# Shaping a minibinder for a tetratricopeptide-like helical domain

The target is a Brassicaceae protein of the tetratricopeptide-like helical domain superfamily, possibly a single domain of it.

Target sequence: MDMSGEGAAVLQRLEDALAVAEAEYLVKEARDVRLIIAQIHILQKNIDEALKSYEQLTKEDPKDFRPYLCSETTSIFGMIVNHK

Starting binder: PEEFIKELEELAEQAKNPEIRKAIRVIIENVEDIMKSAEGYSNEVIRRAIRDYFPFVKKYIKAVVEAD

Predicted structure:
Amino acid sequence: MDMSGEGAAVLQRLEDALAVAEAEYLVKEARDVRLIIAQIHILQKNIDEALKSYEQLTKEDPKDFRPYLCSETTSIFGMIVNHK
Amino acid sequence: PEEFIKELEELAEQAKNPEIRKAIRVIIENVEDIMKSAEGYSNEVIRRAIRDYFPFVKKYIKAVVEAD
Repeated sequence: MDMSGEGAAVLQRLEDALAVAEAEYLVKEARDVRLIIAQIHILQKNIDEALKSYEQLTKEDPKDFRPYLCSETTSIFGMIVNHK
Repeated sequence: PEEFIKELEELAEQAKNPEIRKAIRVIIENVEDIMKSAEGYSNEVIRRAIRDYFPFVKKYIKAVVEAD
């Protein structure tokens, strides 16, 4: 499935949303958007970028397990997508 | 919103590899958490951007299941 063009448009909208959330100090919204952006990177086969984002999110809030769990599953998905 | 999550859970059950199925369920849990949080967001730019993401995650899960 080729989602590269559509994914780029969605990613741009999410990056604009992230900038808004950060400018308005909307911490929870920013973290949610950053998690989503990392998922889009996986869709575009930017696995290393996604893993880096999850690592940063975990460092910033170690009590939030979402990026940690997503990082583990991303490695599995990356191996499967690349192997085929 | 609850119907969308059920659709994703049904897709996850079609995955043959239990590790892939487990990984998809992690994604689904994150999607559900974000959907519920986004209902409370007041900023329209953020809410709309998040809403546009949900169809992409469904397409991604479908692709992973089909490749399995």

Every structure and binding effect here is a computed prediction, not a measurement.

## The central helices and their connecting loop

What is the predicted verdict on mutating the binder's Asp33 to Glu, Ser37 to Lys and Phe56 to Leu? Indifferent, so the starting design remains the reference, the best so far, on which each step builds. Glu33 loses a salt bridge to target Arg66, and Lys37 brings a like charge near that arginine. Leu56 trades target Gly7 for Ile40. Losses and gains may cancel.

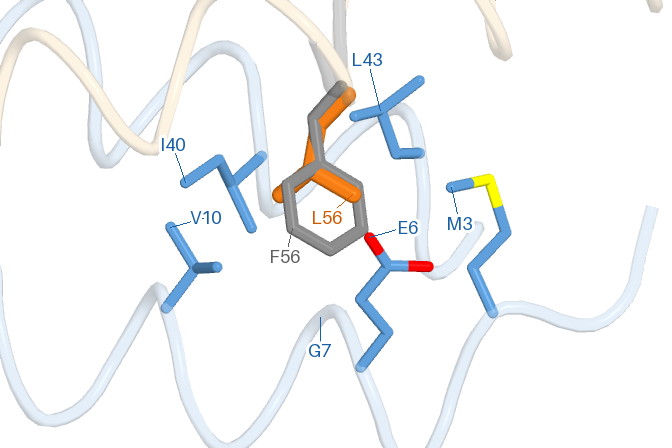
Phe56 to Leu, with the old side chain gray, the new one orange, and target residues including Val10 and Ile40 blue. Throughout, dashed lines are the polar contacts of just the one model drawn; the description keeps to bonds found in a majority of the models.

Is binding lost with Tyr41 to Arg, Ile46 to Ser and Asp68 to Glu? Yes, predicted binding declines. Arg41 forms salt bridges with target Glu29 and Asp32, but small, polar Ser46 gives up packing against target Ala17 and Ala21, and binder Ile50 loses its contacts too. The lost hydrophobic packing probably outweighs the new charge pairs. Position 68 has no stable partner either way.

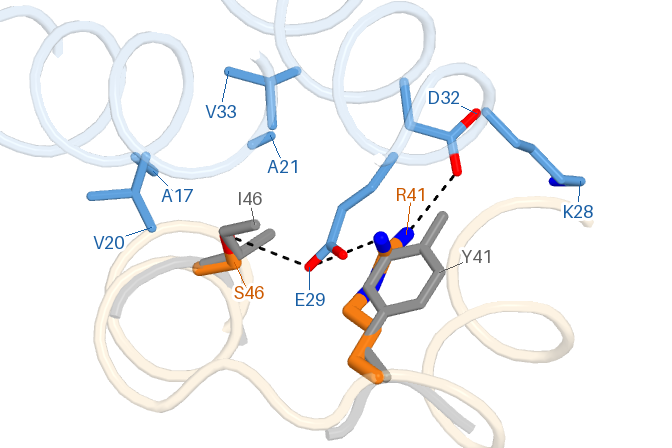
Tyr41 to Arg and Ile46 to Ser near target Ala17, Ala21, Glu29 and Asp32.

After Ile27 to Val and Phe56 to Leu, does the binder hold on more or less avidly? More avidly, the prediction suggests, and this becomes the reference. Val27 still meets target Phe77, Leu56 again reaches target Ile40, and binder Asp52 gains target Val10. Leucine may fit this hydrophobic patch better than a ring, though neither mutation is tested alone.

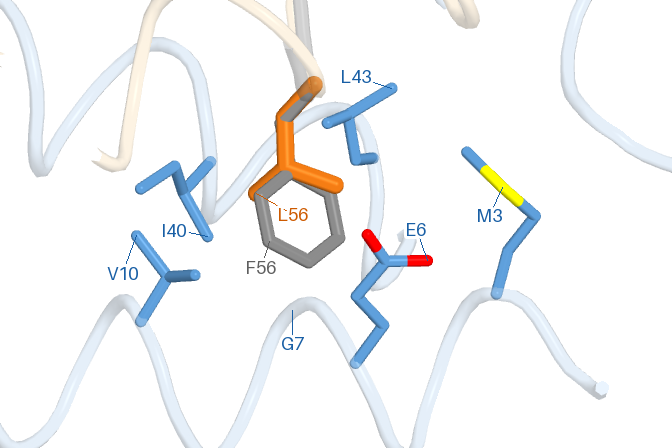
Phe56 to Leu among target Glu6, Val10, Ile40 and Leu43.

Does the binder attach better after Ile20 to Val, Val27 to Thr and Leu56 to Ile? No, it is modelled to attach about as before, and the reference stands. Val20 keeps target Ile80, while Thr27 leaves target Phe77 and Ile56 leaves target Ile40. The contacts do not explain why these losses are tolerated.

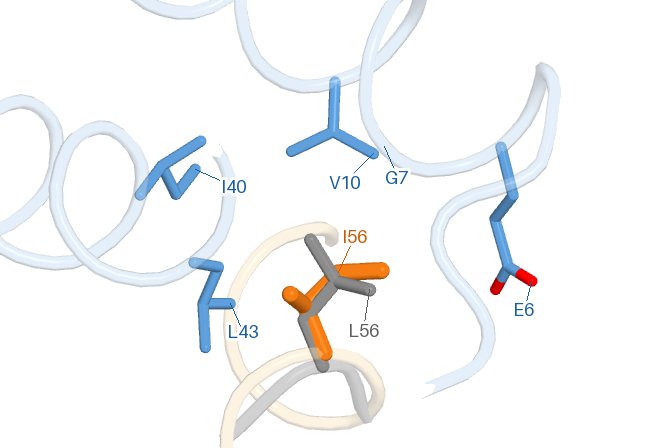
Leu56 to Ile beside target Glu6, Val10 and Ile40.

What is the likely effect of Asn30 to Phe and Tyr53 to Leu? A large predicted loss in binding. Phe30 exchanges target Arg66 for Leu35, Ile36 and Gln39. Leu53 keeps target Ile36 and Ile40 but no longer reaches Gln39. Tyrosine's long ring and hydroxyl may suit that partly polar site, but this step cannot separate the mutations.

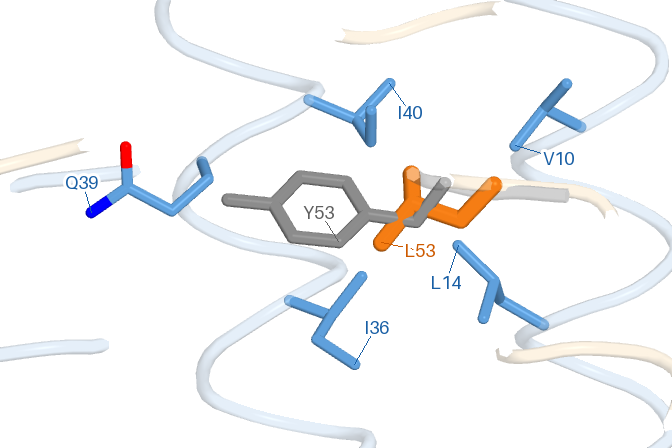
Tyr53 to Leu facing target Ile36, Gln39 and Ile40.

Would ordering Tyr41 to His, Asn43 to Ser, Ile50 to Glu and Val64 to Ile give me a better binder? No, a far worse one is predicted, and it cannot be placed reliably on the target. In the reference, Tyr41 and Asn43 hydrogen-bond to target Asp32 and Glu24, Ile50 rests on target Val33 and Ile36, and Val64 on target Phe77 and Ile80. Disturbing those bonds and burying a charge could both hurt.

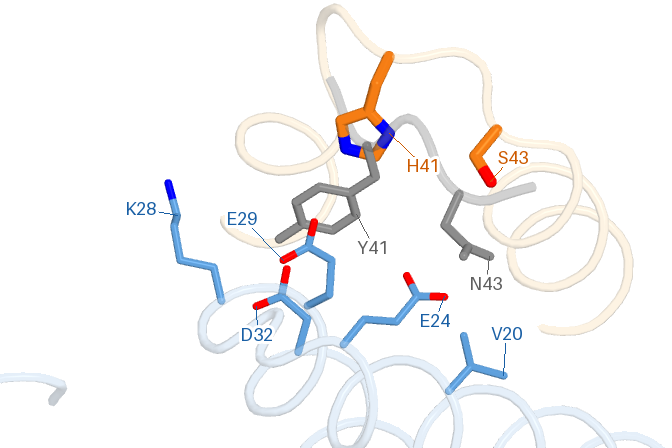
Tyr41 to His and Asn43 to Ser, overlaid on the earlier pose, near target Glu24 and Asp32.

What is the verdict on Asp33 to Met, Ile50 to Met and Asp52 to Arg? Unfavorable: weaker predicted binding. The binder sits differently, with Met33 against target Gln39 and Leu43, Arg52 against target Met79, and Met50 lacking a stable partner. The lost salt bridges to target Arg66 and Arg13 may help set the reference's orientation.

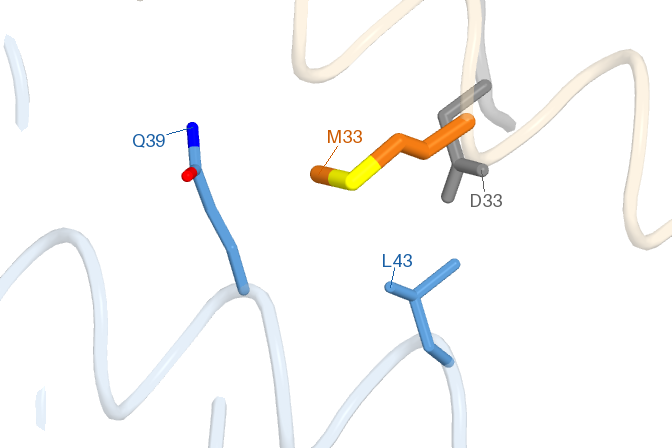
Asp33 to Met by target Gln39 and Leu43, with the old binder overlaid on the new pose.

## The binder's third helix and its neighbors

Is binding lost with Ile24 to Leu, Asp52 to Phe, Leu56 to Gln and Ala67 to Leu? Yes, computed binding declines. Phe52 touches target Arg13 but cannot form a salt bridge, and Gln56 sets a polar amide against target Val10 and Ile40. These seem the likelier causes, since positions 24 and 67 keep their former contacts.

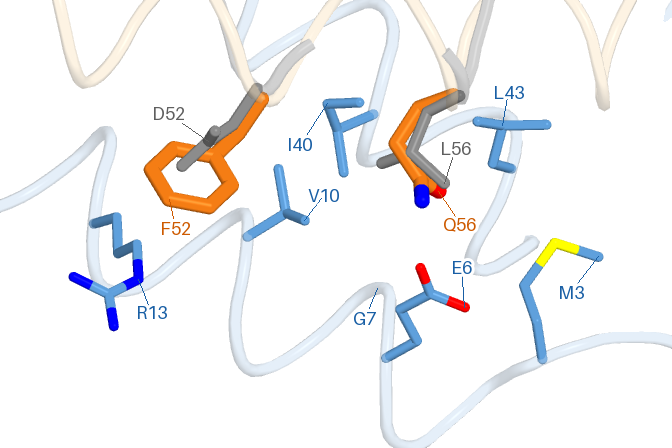
Leu56 to Gln and Asp52 to Phe near target Val10, Arg13 and Ile40.

After Ala49 to Ile and Ile50 to Val, is binding more or less avid? Apparently neither; predicted binding looks unchanged, and the reference stays. The larger Ile49 adds target Ala17, while the smaller Val50 drops target Val33 but keeps Ile36, perhaps an even exchange.

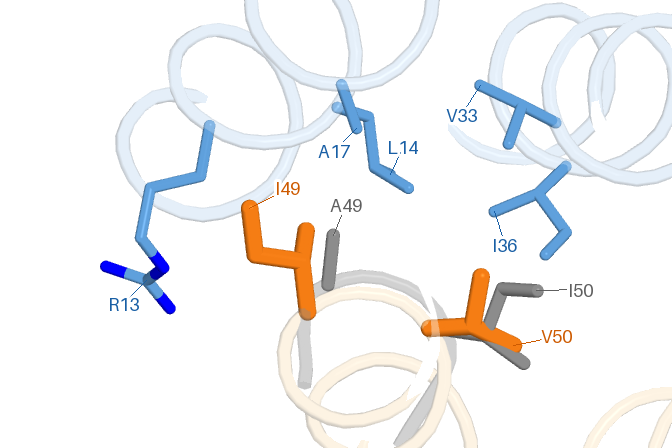
Ala49 to Ile and Ile50 to Val among target Leu14, Ala17, Val33 and Ile36.

Does the binder attach better with Tyr41 to Phe, Asn43 to Lys, Asp52 to Ser and Tyr53 to His? No, it is predicted to attach far less well. No dependable arrangement emerges, so the new contacts are unknown. The mutations remove groups that bond to target Asp32, Glu24 and Arg13 and shrink the ring lying on target Ile36 and Ile40; any of these could matter.

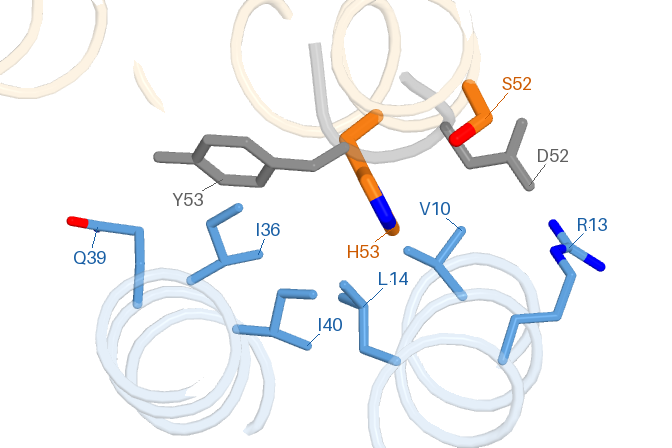
Tyr53 to His and Asp52 to Ser, overlaid on the earlier pose, near target Arg13, Ile36 and Gln39.

What is the likely effect of Ala23 to Leu, Tyr41 to Glu, Tyr53 to Lys and Ala63 to Phe? A large loss in modelled binding, with the binder's position left uncertain. Judging from the reference, Glu41 would face the target's acidic Glu29 and Asp32, Lys53 would carry charge onto target Ile36 and Ile40, and Leu23 might crowd target Thr73 and Phe77.

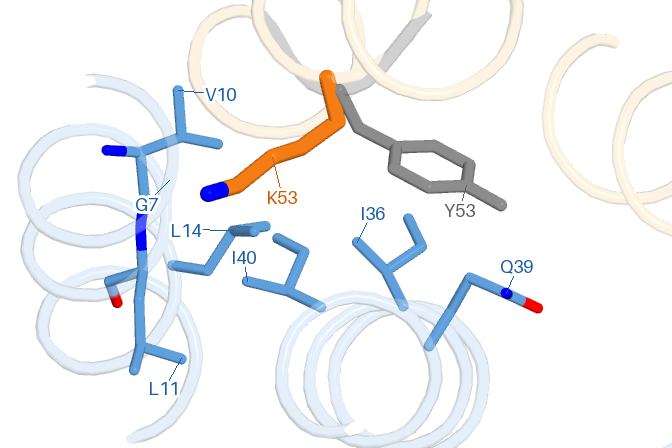
Tyr53 to Lys, overlaid on the earlier pose, by target Ile36, Gln39 and Ile40.

## The middle and edges of the binding face

Would ordering Asn30 to Phe, Ser37 to Arg and Ile50 to Val give me a better binder? Yes, a better one is predicted, and it becomes the reference. Phe30 keeps target Arg66 and adds Leu35, Ile36, Gln39 and Cys70. Arg37 forms a salt bridge with target Asp32, which serine only grazes, and Val50 retains target Ile36. Phe30's presence here suggests that Tyr53 to Leu drives the loss when those two are paired.

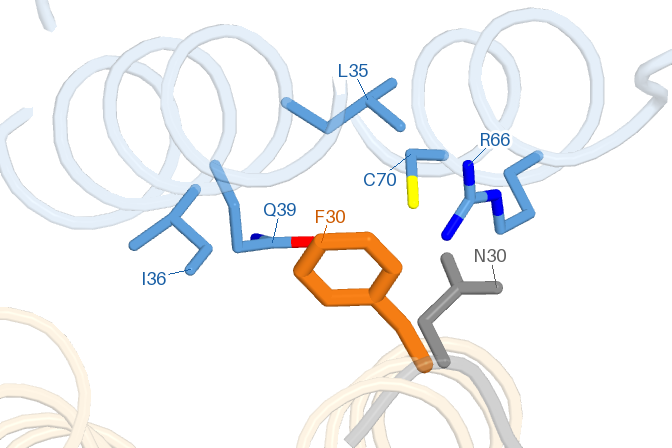
Asn30 to Phe among target Leu35, Ile36, Gln39, Arg66 and Cys70.

What is the verdict on Glu19 to Leu, Tyr60 to Phe and Ala63 to Leu? Favorable: stronger predicted binding, and all three carry forward. Phe60 gives up a hydrogen bond to target Gln44 and settles among target Ile42, Leu43, Phe77 and Val81. Leu63 adds target Met3 to Met1, while Leu19 only brushes target Ile76. Better hydrophobic packing at 60 and 63 is a plausible reason.

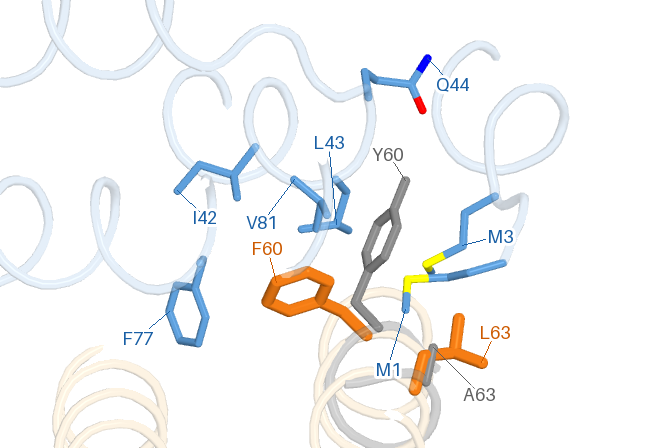
Tyr60 to Phe and Ala63 to Leu near target Met1, Met3, Leu43 and Phe77.

Is binding lost with Arg48 to Tyr, Tyr53 to Leu, Lys59 to Arg and Phe60 to Gly? Yes, predicted binding falls sharply. Leu53 loses tyrosine's hydrogen bond to target Gln39, and Gly60 empties a hydrophobic site and may loosen the helix. The missing rings probably matter most, since Arg59 preserves the salt bridge to target Glu6 and position 48 is peripheral.

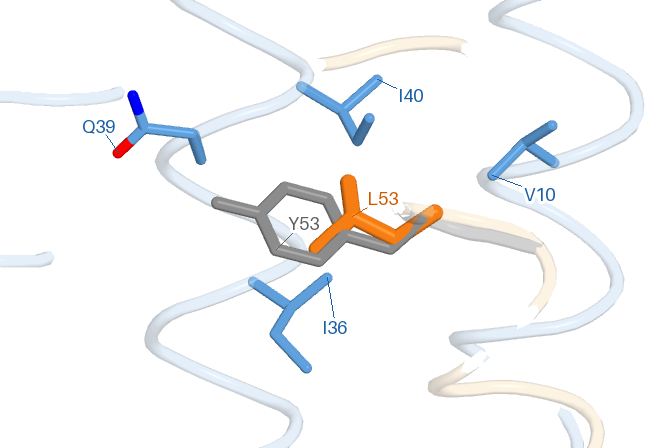
Tyr53 to Leu beside target Val10, Ile36, Gln39 and Ile40.

After Arg37 to Ala, Arg48 to Gln, Leu63 to Ile and Val64 to Lys, is binding more or less avid? Less avid, by prediction. Ala37 loses the salt bridge to target Asp32, Gln48 no longer skims target Arg13, Ile63 drops target Met1, and Lys64 drops target Ile80. The cost may be shared.

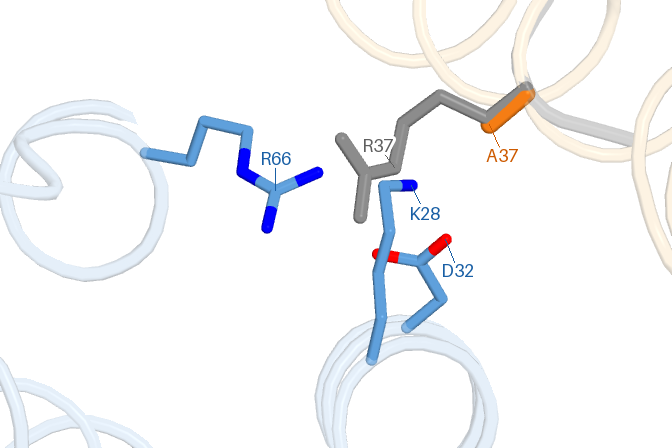
Arg37 to Ala near target Lys28, Asp32 and Arg66.

Does the binder attach better after Val26 to Leu and Ala49 to Gln? No, it is expected to attach far less well, and no trustworthy placement is found. In the reference, Val26 lies against target Leu69 and Thr73, and Ala49 against target Arg13 and Leu14. Position 49 accepts isoleucine in an earlier step, so glutamine's polarity or crowding at 26 seems likelier than bulk alone at 49.

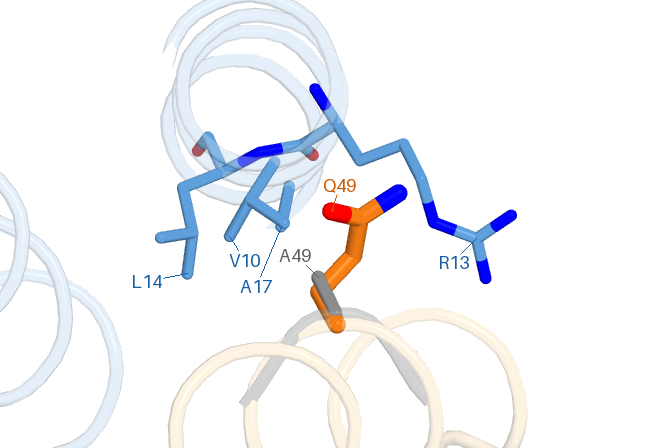
Ala49 to Gln, overlaid on the earlier pose, by target Arg13, Leu14 and Ala17.

What is the likely effect of Ala23 to Val, Tyr41 to Arg and Val45 to Tyr? A large predicted loss, with the new contacts unresolved. Valine may not fit where Ala23 meets target Thr73, Ile76 and Phe77. Removing Tyr41 from target Glu29 and Asp32, or adding a ring near target Ala17 and Val20, could also contribute.

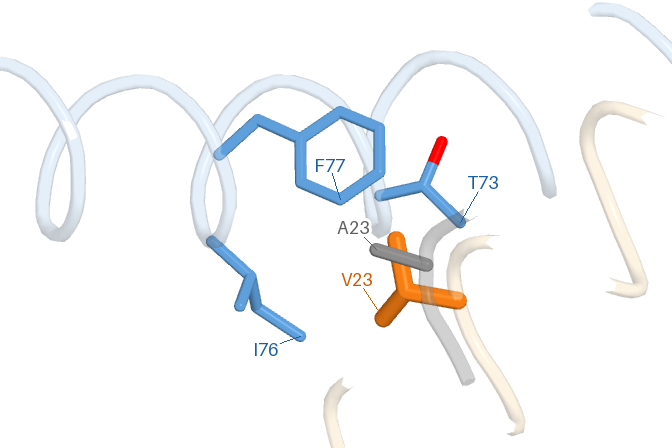
Ala23 to Val facing target Thr73, Ile76 and Phe77.

Would ordering Leu19 to Ala, Lys22 to Arg, Arg48 to Ala and Ala67 to Phe give me a better binder? Yes, a better one by prediction, and it becomes the reference. Phe67 lies against target Ile80 and His83, whereas alanine hardly reaches Ile80. The other mutated positions have little or no contact, so the ring is the likeliest contributor, though it is not tested alone.

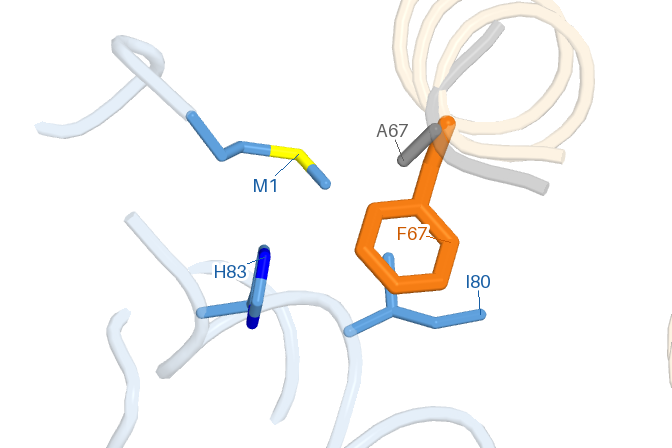
Ala67 to Phe near target Met1, Ile80 and His83.

## The whole interface

This reference is the best design overall, predicted to bind far better than the start. It carries Ala19, Arg22, Val27, Phe30, Arg37, Ala48, Val50, Leu56, Phe60, Leu63 and Phe67.

Final binder: PEEFIKELEELAEQAKNPAIRRAIRVVIEFVEDIMKRAEGYSNEVIRAAVRDYFPLVKKFIKLVVEFD

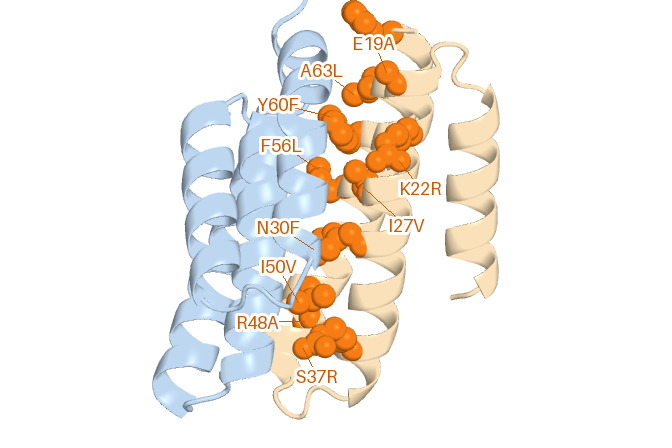
The final complex, with the target pale blue, the binder pale orange and side chains that differ from the start as orange spheres.

What does this target want from a binder? The predictions favor a broad hydrophobic face, with aromatic rings at binder positions 30 and 53 around target Ile36 and Gln39, at 60 by target Leu43 and Phe77, and at 67 by target Ile80. Aliphatic side chains at binder positions 27, 46, 50, 56, 63 and 64 fill in around them. Polar partners complete the favored pattern: binder Asp33 with target Arg66, binder Asp52 with target Arg13, binder Arg37 and Tyr41 with target Asp32, and binder Asn43 with target Glu24.

Because the mutations come in groups, rules for single positions remain inferences. Still, the predictions disfavor designs that replace binder Tyr41, Asp52 or Tyr53, enlarge Ala23 or Val26, strip the ring from position 60, or put polar or charged side chains at 46, 49, 50, 56 or 64.